# Changing a nanobody against BamC

The starting design is a 124-residue nanobody that sits with its CDR2 and CDR3 loops against a helix and the adjoining loop of BamC, an outer membrane protein assembly factor from Kangiella koreensis.

Target sequence: CSWFSAKDGTEDIDDRYMKSQQDLELQVPPNVKQIEVQDRYRVPEGVIITNRNAKGKALSLDPPQLLLVGGDGVREDSEQSHPTVWVRHQDTPFMNYVSRFMMQKNIPVISSTEKQISSDWISDEDEDIFSQYIGSYNLDGQRHKVTLEIIGQNANEVAVQARNTQSQRLVDDKWVTMNTSKTVASQFLNAFLGFYDTERTKEARERILEEGTINVSLGTNSQGQIALIAERDLIAIWEHLPSVLEDLNLSVSDRDQSAGIYYFNVKEPETGFWAWLWGNDETNAKVDMEPGDYQIHLAATTYGVSMTFKDEEGNLLDSNLVTKIYPEFAASFKSRGK

Starting design: QVQLVESGGGLVQAGGSLRLSCAASGFTFSSYVMAWFRRAPGKEREFVAAISWSGRTTFYTDSVKGRFTISRDHAKNTVSLQMNSLRPEDTAVYYCAADSTGYYFSRPSEYDYWGQGTRVTVSA

Predicted complex (target, then binder):
């Protein structure tokens, strides 16, 4: 079928393009500018929808466990009465992605504001494959109205909430009101999150190909720990990291490629006669870190690569320190990849 | 040959209304996202409104929401922009555009075909 049936195909969930987009092509525009979108649908590693209570189709589940929270940069907000996720985002206006989602999936819109877009009726009777996916959860004669809303924002994250605001079932050729559903809202939110992930991955790849620069931002890894996020593939970051460390006068002491770990040393500042004589401040570390041994743990993410900093013992560095060293690392990475 | 021909522009007093129309030919109209853009004197083209190939999905720039309505007619291969409660700052040349993807529907550079434009002047 649509979004969830792609999960049954079991595919490597890195930031590769999704295969199931072909079902959506039956109703999308004829232009081939969207070919990468068709390849970028990712099967989420997150919570599997259980249908133990379902009668022949996916269950209408109340818990937010239906949300695709397995991708990095996305975390569930279980304190909300409607399905809600915090999404890493800090550059373009987030609602541009909601607008593009609605347009690309031919979802009818009855209202749109800076923080909220509401649909008109979406049903399985539409020829739009995505609309069929939204309705396929409730295949026979249902239609729904859904809303996506920004309900919170901080420096690096946007909280997006989905609500199923109206639902109807076709009975004797008449639409009869039925209870709204957190499951419908969750499926709509998941469809948007899949679209958003594909768009961000495509944009990151296009930036790398066009300019060759490596953009690094502050964010979190898949475990919610503070990390630097590089918008490039793991192999590229692995190959560039020694040069970045060298730029900052930090010494690679060891590396373990199978574990994705670089070990580096911050040396004692040069002082005394030799520093005076040779002007050695150009050889001192260019980041404000205590001398000692450290680790950088690389992990592939939906949006690139996370770099998690740890001390010699393997303990996370505190967020103040990571924030303090970030500008120098980001600047060195940006000058690479040319 | 692809053609987009706008009509309906003119001079109108503030608070008045105009209806712009764009006749399309030379391509499969029902497969294209249609949009209106405008260029005010001394400014770059800006997005006004877009409508999906089916007509189900519409978007508007903030300054025109509630005042302008985009619609399309597949039988006549036309897209229209109903402009109500016009203001002097709506003065511009209005362009019809068509894009087969609709991907970046608010970016002028993404549109395949453009009309010649129709001038709208709103007097105080």
């Amino acid at each position: 079928c649509s979004w969830f049936s792609a999960k049954d195909g079991t595919e490597d969930i890195d930031d590769r393009y999704m295969k199931s987009q072909q079902d959506l092509e039956l109703q999308v525009p004829p232009n081939v500018k969207q070919i990468e979108v068709q390849d970028r649908y990712r099967v989420p590693e997150g919570v599997i929808i259980t249908n133990r209570n379902a009668k022949g189709k996916a269950l209408s589940l109340d818990p937010p466990q239906l949300l695709l929270v397995g991708g990095d940069g996305v975390r569930e907000d279980s304190e909300q009465s409607h399905p809600t996720v915090w999404v890493r985002h800090q550059d373009t206006p987030f609602m541009n992605y909601v607008s593009r989602f609605m347009m690309q999936k031919n979802i009818p819109v009855i209202s749109s504001t800076e923080k909220q877009i509401s649909s008109d009726w979406i049903s399985d009777e539409d020829e739009d494959i995505f609309s069929q996916y939204i309705g396929s959860y409730n295949l026979d004669g249902q239609r729904h109205k859904v809303t996506l809303e920004i309900i919170g924002q901080n420096a690096n994250e946007v909280a997006v909430q989905a609500r199923n605001t109206q639902s109807q079932r076709l009975v004797d050729d008449k639409w009869v009101t039925m209870n709204t559903s957190k499951t419908v809202a969750s499926q709509f939110l998941n469809a948007f999150l899949g679209f958003y992930d594909t768009e961000r991955t495509k944009e990151a790849r296009e930036r790398i190909l066009e300019e060759g620069t490596i953009n690094v931002s502050l964010g979190t890894n898949s475990q919610g720990q503070i990390a630097l996020i590089a918008e490039r593939d793991l192999i590229a970051i692995w190959e560039h990291l020694p040069s970045v460390l060298e730029d900052l006068n930090l010494s690679v002491s060891d590396r373990d490629q199978s574990a994705g770990i670089y070990y580096f040393n911050v040396k004692e500042p040069e002082t005394g006669f030799w520093a005076w004589l040779w002007g050695n401040d150009e050889t001192n570390a260019k980041v404000d870190m205590e001398p000692g041994d450290y680790q950088i743990h690389l992990a592939a993410t939906t949006y690139g690569v996370s770099m998690t900093f740890k001390d010699e013992e393997g303990n996370l560095l505190d967020s103040n320190l990571v924030t303090k060293i970030y500008p120098e690392f980001a600047a060195s990475f940006k000058s690479r990849g040319k | 040959q692809v053609q987009l021909v706008e009509s309906g522009g003119g001079l109108v007093q503030a608070g008045g209304s105009l209806r712009l129309s764009c006749a399309a030919s030379g391509f499969t109209f029902s497969s294209y996202v249609m949009a209106w853009f405008r260029r005010a004197p001394g400014k770059e083209r800006e997005f006004v409104a877009a409508i999906s190939w089916s007509g189900r999905t519409t978007f508007y720039t903030d300054s025109v929401k509630g005042r302008f309505t985009i619609s399309r007619d597949h039988a006549k291969n036309t897209v229209s922009l109903q402009m109500n409660s016009l203001r002097p700052e709506d003065t511009a040349v209005y362009y019809c555009a068509a894009d087969s993807t609709g991907y970046y529907f608010s970016r002028p550079s993404e549109y395949d075909y453009w009309g010649q434009g129709t001038r709208v002047t709103v007097s105080a």

All structures and effects on binding here are computed predictions, and none has been measured. Numbering runs sequentially along each chain, not by an antibody scheme. Target residues are marked as BamC's, and all others belong to the nanobody.

In CDR2, Phe59 lies on a largely hydrophobic patch formed by BamC Ser99, Met102, Met103, Val109 and Ile117, with Thr57 alongside. Ser52 and Ser54 hydrogen-bond to BamC Asn106, and Arg56 forms a salt bridge with BamC Asp126. In CDR3, Tyr103, Tyr104 and Phe105 rest along the helix, while Thr101 and Glu110 reach BamC Lys33.

## Round 1: Ser31Asp, Thr101Gln, Ser106Asp

Here Ser31Asp, Thr101Gln and Ser106Asp keep predicted binding about steady. The pose shifts, and Gln101 only grazes BamC Gln104, where threonine makes a backbone hydrogen bond. Neither aspartate finds a lasting partner. The starting design stays.

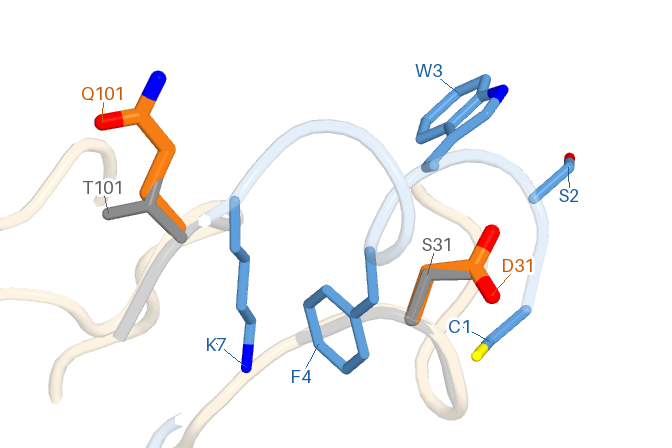
Thr101Gln and Ser31Asp near BamC Trp3, Phe4 and Lys7, with the old binder laid onto the new pose, old side chains gray, new ones orange and target residues blue. The close-ups each come from a single predicted structure, whose polar contacts are dashed; the text goes by what most predictions agree on, which may be fewer bonds.

## Round 2: Ser52Thr, Phe59Thr, Asp99Glu, Tyr103Thr

In the Ser52Thr, Phe59Thr, Asp99Glu and Tyr103Thr variant, predicted recognition of BamC is far poorer, and no reliable pose emerges. Small threonines probably cannot cover the surface that the Phe59 and Tyr103 rings occupy, though no single change can be blamed. All are dropped.

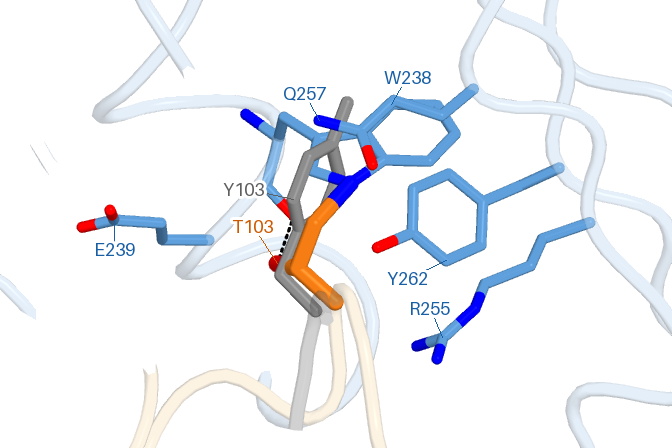
Tyr103Thr near BamC Trp238, Arg255 and Tyr262, with the old binder overlaid on the new pose.

## Round 3: Ser31Asp, Thr101Glu

Against BamC, Ser31Asp and Thr101Glu make for an essentially unchanged binder in the prediction. Glu101 keeps the hydrogen bond to BamC Gln104, plausibly because a backbone bond needs no particular side chain. Asp31 has no stable contact. The starting design remains the best design so far.

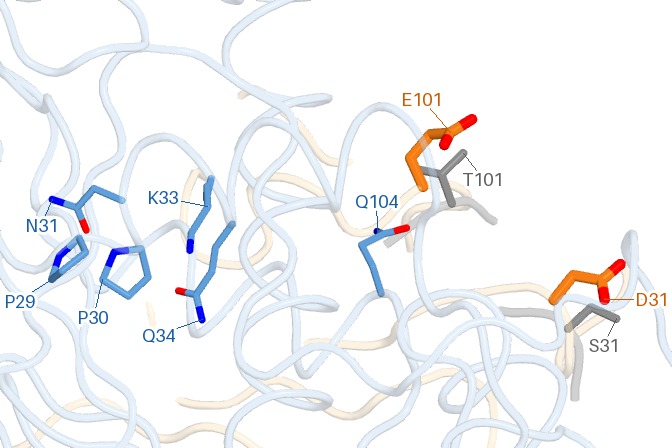
Thr101Glu and Ser31Asp with BamC Pro30, Lys33 and Gln104.

## Round 4: Ser52Phe, Phe59Ser, Gly102Gln, Tyr103Gln

With Ser52Phe, Phe59Ser, Gly102Gln and Tyr103Gln applied, binding is predicted to be greatly reduced. The nanobody's placement becomes uncertain. Two packing rings vanish, and bulk appears where the small Ser52 and Gly102 hydrogen-bond to BamC Asn106 and Gln104. Either effect could be responsible, and nothing is kept.

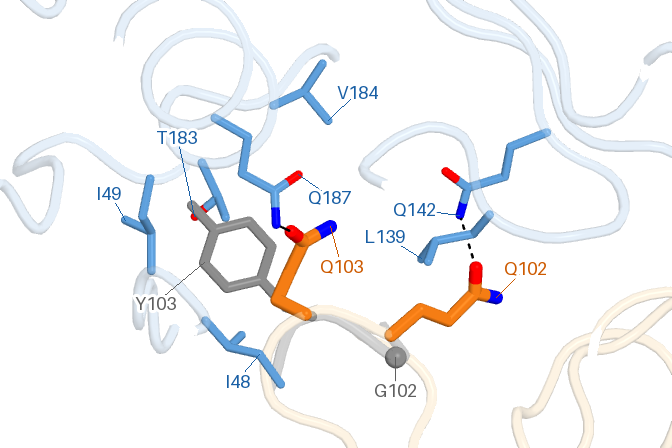
Tyr103Gln and Gly102Gln near BamC Ile48, Leu139 and Gln187, with the old binder overlaid on the new pose.

## Round 5: Ser31Tyr, Thr101Tyr, Ser106Asp, Arg107Thr, Glu110Arg

Taken together, Ser31Tyr, Thr101Tyr, Ser106Asp, Arg107Thr and Glu110Arg are a predicted gain for binding. The pose shifts, and positions 101 and 110 leave BamC Lys33 for a second helix. Tyr101 hydrogen-bonds to BamC Glu199 and Lys202, and Arg110 forms a salt bridge with BamC Glu206. Asp106 pairs with BamC Arg100, which Thr107 just brushes, while Tyr31 has no steady partner.

Asp106 makes no such bridge in round 1, so the pairing seems to depend on the accompanying changes. The whole set becomes the best design so far.

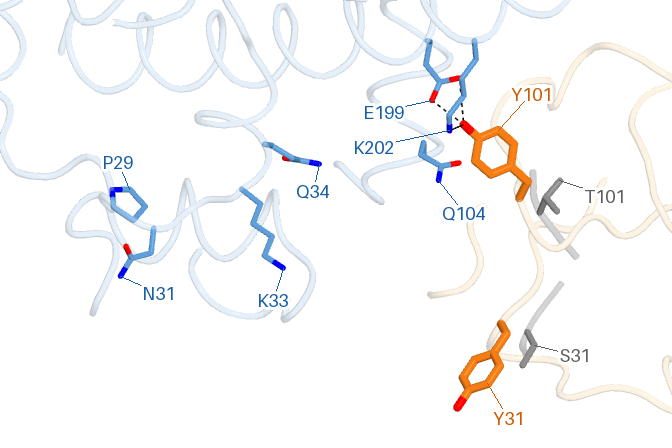
Thr101Tyr and Ser31Tyr with BamC Lys33, Gln104, Glu199 and Lys202.

## Round 6: Tyr31Ser, Thr107Tyr

Tyr31Ser with Thr107Tyr gives a binder computed to be far looser than the best design so far, with no dependable pose. Neither original residue does much at the interface, so lost contacts do not explain this. A large ring at 107 might disturb the neighbouring salt bridge to BamC Arg100. The pair is discarded.

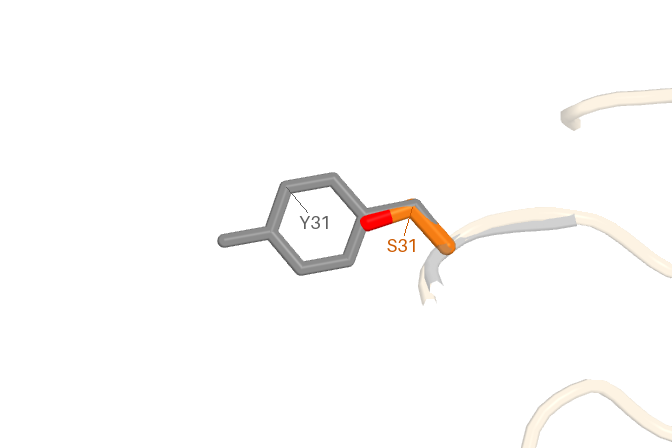
Tyr31Ser, with the old binder overlaid on the new pose and no BamC residue near enough to draw.

## Round 7: Tyr31Asp, Val33Ile, Tyr101Thr

Here Tyr31Asp, Val33Ile and Tyr101Thr lower predicted binding. Thr101 lacks tyrosine's hydrogen bonds to the second helix, Ile33 only skims BamC Met103, and CDR2 loses packing against BamC Asn106 and Ile107. New contacts near the target's N-terminus, including a salt bridge from Asp31 to BamC Lys7, apparently fail to compensate. The round 5 design stays.

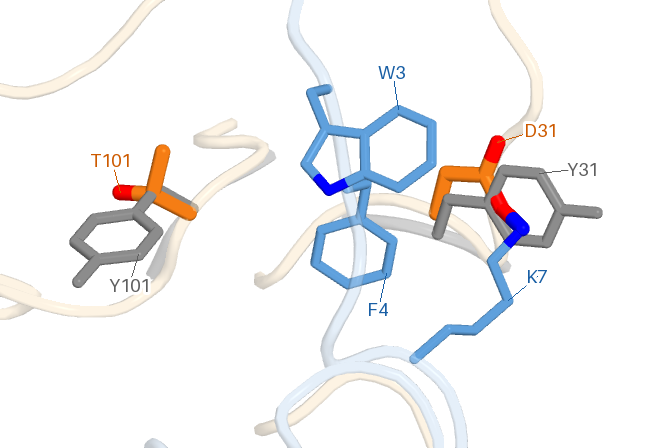
Tyr101Thr and Tyr31Asp near BamC Trp3, Phe4 and Lys7, with the old binder overlaid on the new pose.

## Round 8: Tyr31Ser, Tyr103Trp

In the Tyr31Ser and Tyr103Trp variant, modelled recognition is better. In a shifted pose, the broader Trp103 ring keeps contact with BamC Arg100, Gln104 and Phe195 and extends to BamC Met103. Tyr104 gains a hydrogen bond to BamC Glu199, while Tyr101 loses its bond to BamC Lys202. Position 31 still has no lasting contact.

Both changes carry forward. Since Ser31 is tolerated here, Thr107Tyr looks the likelier cause of the round 6 loss.

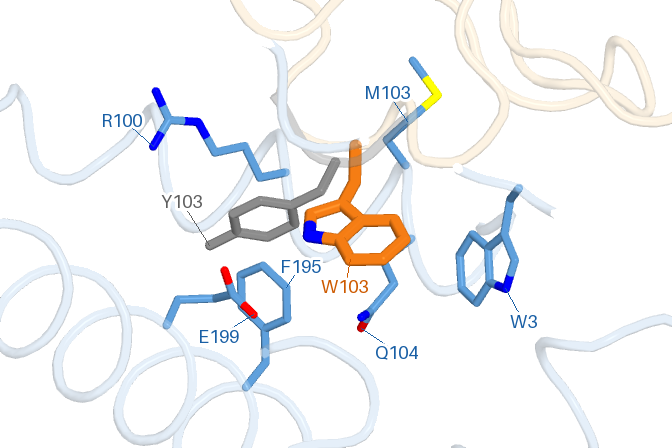
Tyr103Trp among BamC Arg100, Met103, Gln104 and Phe195, with the old binder overlaid on the new pose.

## Round 9: Phe59Ser

Against BamC, Phe59Ser makes for a far worse predicted binder. The phenyl ring covers BamC Met102, Met103, Val109 and Ile117, and a short polar serine presumably leaves this greasy patch bare. The change alone is enough to lose a well-defined pose, so Phe59 stays.

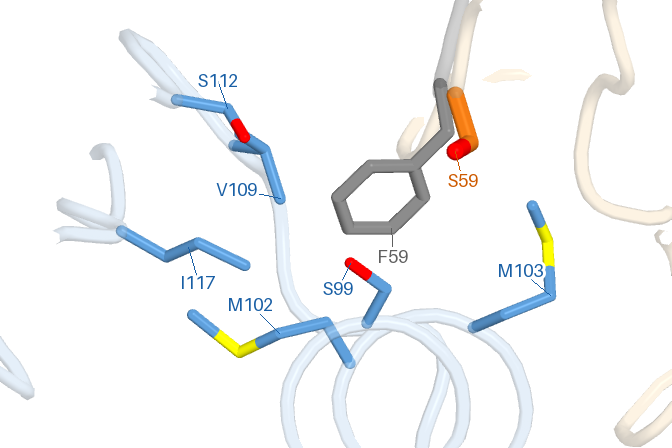
Phe59Ser with BamC Met102, Met103, Val109 and Ile117.

## Round 10: Val33Ile, Tyr101Thr

With Val33Ile and Tyr101Thr applied, binding is expected to be reduced. Either residue at 33 only brushes BamC Met103. Tyr101 now leans on BamC Lys19, whereas threonine merely grazes BamC Gln104. As the pose moves, Trp103 comes off BamC Arg100 and Tyr104 loses a hydrogen bond to BamC Glu203, suggesting that the cost spreads along CDR3. Neither change is kept.

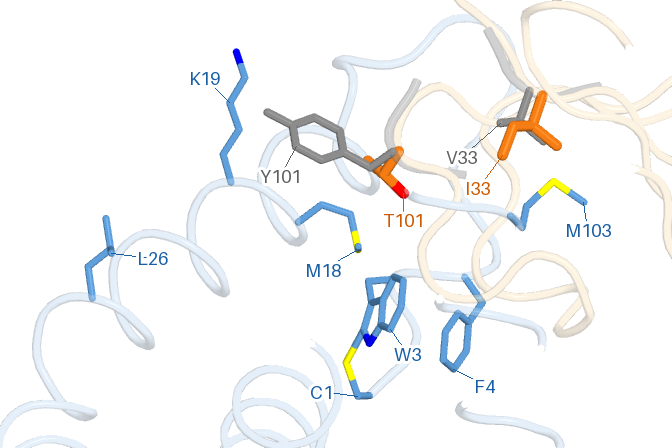
Tyr101Thr and Val33Ile with BamC Trp3, Lys19 and Met103.

## Round 11: Ser100Arg, Trp103Tyr

Ser100Arg with Trp103Tyr gives a binder computed to be tighter than the best design so far. In another shift of pose, Tyr103 keeps tryptophan's packing partners and adds a hydrogen bond to BamC Glu199, a natural match for a hydroxyl. The links from Tyr104 to BamC Glu203 and from Arg110 to BamC Glu206 are lost. The nanobody's own Arg100 has no stable contact, so its share is unclear. Both changes carry forward.

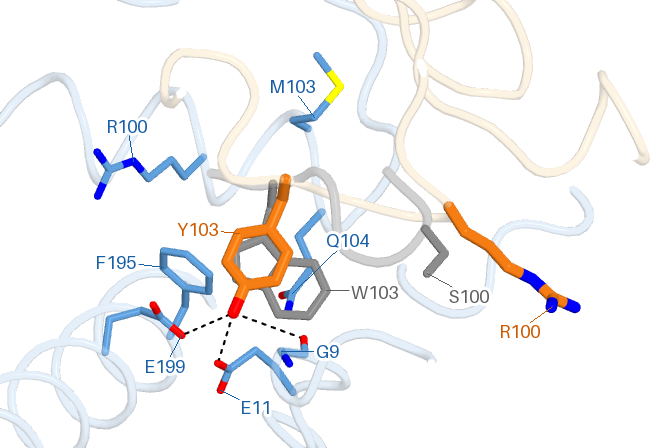
Trp103Tyr and Ser100Arg with BamC Arg100, Met103, Phe195 and Glu199.

## Round 12: Arg100Ser, Tyr101Trp

Taken together, Arg100Ser and Tyr101Trp are a predicted loss for binding. Neither position holds a steady contact with BamC before or after, so the contacts offer no explanation. The round 11 design stays.

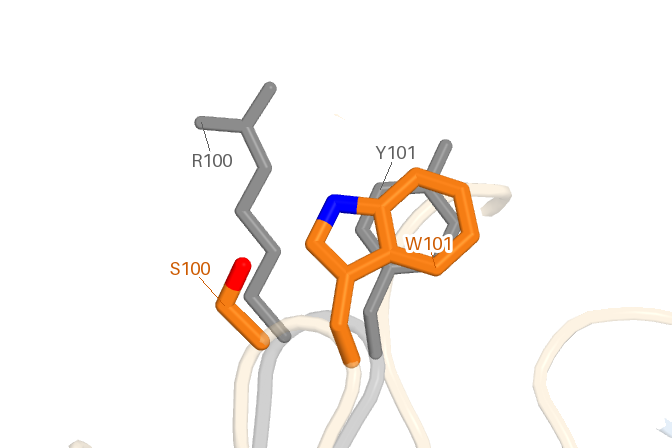
Arg100Ser and Tyr101Trp, with no BamC residue near enough to draw.

## Round 13: Val33Ile, Arg100Ser, Tyr101Gln

Here Val33Ile, Arg100Ser and Tyr101Gln lower modelled binding. Ile33 rests on BamC Met103 as valine does, and positions 100 and 101 remain without partners, so the cause is again not visible. The changes are dropped.

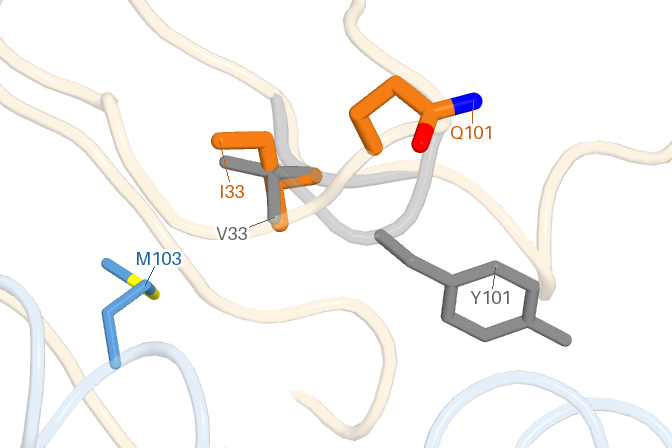
Val33Ile and Tyr101Gln with BamC Met103, the old binder overlaid on the new pose.

## Round 14: Ser31Thr, Val33Ile, Thr58Ile, Arg100Ser

In the Ser31Thr, Val33Ile, Thr58Ile and Arg100Ser variant, predicted recognition is slightly better. Of the new residues, only Ile33 sits steadily on the target, at BamC Met103. Elsewhere, Tyr101 takes over hydrogen bonding to BamC Glu199 from Tyr103 and Tyr104. Tyr104 regains BamC Glu203, and Arg56 adds a bond to the backbone of BamC Asn106.

All the changes are kept. Because Val33Ile and Arg100Ser are tolerated here, replacing Tyr101 is the more plausible common cause in rounds 7, 10, 12 and 13, though no variant isolates it.

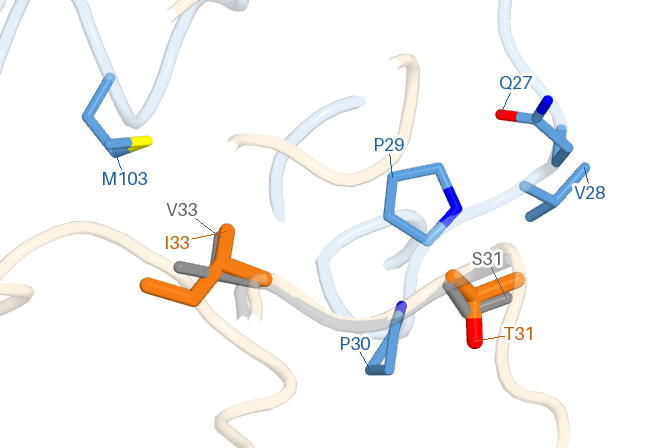
Val33Ile and Ser31Thr near BamC Pro29, Pro30 and Met103, with the old binder overlaid on the new pose.

## Round 15: Phe105Glu

Against BamC, Phe105Glu makes for a much worse binder in the prediction, without a credible pose. Phe105 lies against BamC Ser99, Arg100 and Met103. Glutamate could in principle pair with that arginine, but the site appears to depend on the ring's nonpolar packing. Phe105 stays.

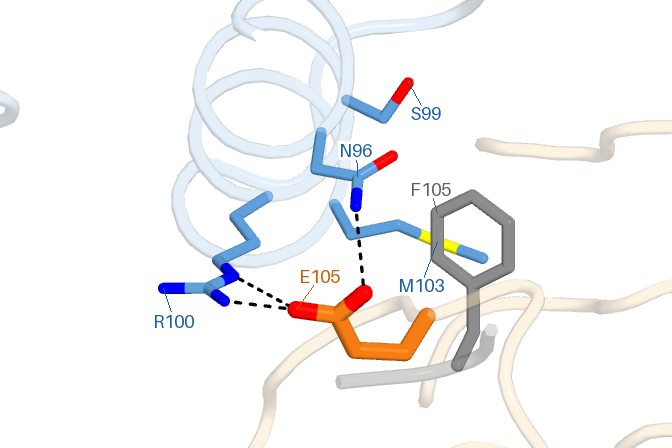
Phe105Glu with BamC Asn96, Ser99, Arg100 and Met103.

## Round 16: Arg56Phe, Phe105Trp

With Arg56Phe and Phe105Trp applied, predicted binding is sharply reduced and the pose is unresolved. Phenylalanine cannot reproduce Arg56's salt bridge to BamC Asp126 or its hydrogen bond to BamC Asn106, and tryptophan may be too bulky at 105. The effects cannot be separated, and neither change is kept.

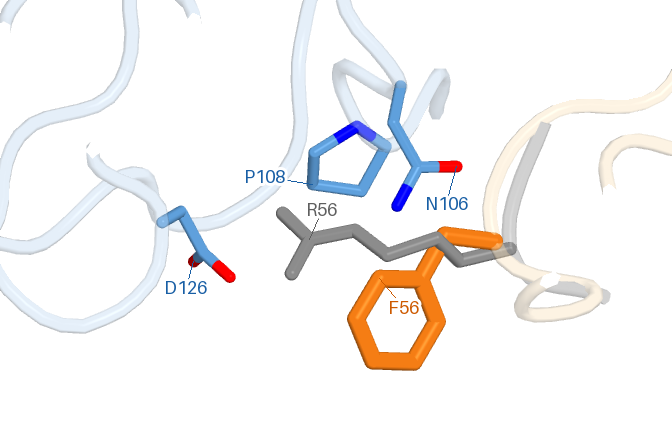
Arg56Phe with BamC Asn106, Pro108 and Asp126, the old binder overlaid on the new pose.

## Ser31Thr, Val33Ile, Thr58Ile, Thr101Tyr, Ser106Asp, Arg107Thr and Glu110Arg together

The round 14 design, which differs from the start by these changes, is the best overall. It is predicted to bind far better than the starting design, and its interface is modelled with confidence.

Final design: QVQLVESGGGLVQAGGSLRLSCAASGFTFSTYIMAWFRRAPGKEREFVAAISWSGRTIFYTDSVKGRFTISRDHAKNTVSLQMNSLRPEDTAVYYCAADSYGYYFDTPSRYDYWGQGTRVTVSA

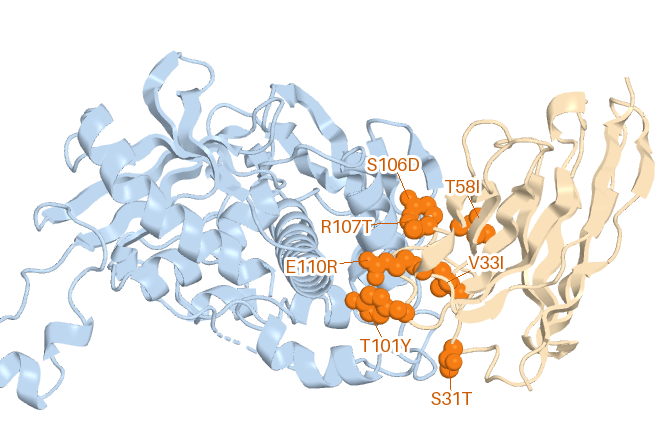
The whole final complex, with BamC pale blue, the nanobody pale orange and side chains that differ from the start as orange spheres.

The predictions favor phenylalanine at 59 and 105, covering the surface around BamC Met103. These have the firmest support, since Phe59Ser and Phe105Glu each cause a large predicted loss alone. They also favor keeping CDR2's polar contacts, with small Ser52 and Ser54 at BamC Asn106 and positive Arg56 at BamC Asp126, although none is tested singly.

In CDR3, the favored designs have tyrosine at 101 and 104 and tyrosine or tryptophan at 103, offering rings for packing and hydrogen-bond donors near BamC Glu199 and Glu203. Asp106 and Arg110 complement the charges of BamC Arg100 and Glu206, but are supported only as part of a group. Position 31 accepts several side chains. The predictions argue against trading the interface rings for small or charged residues and, less certainly, against extra bulk at 101, 105 or 107.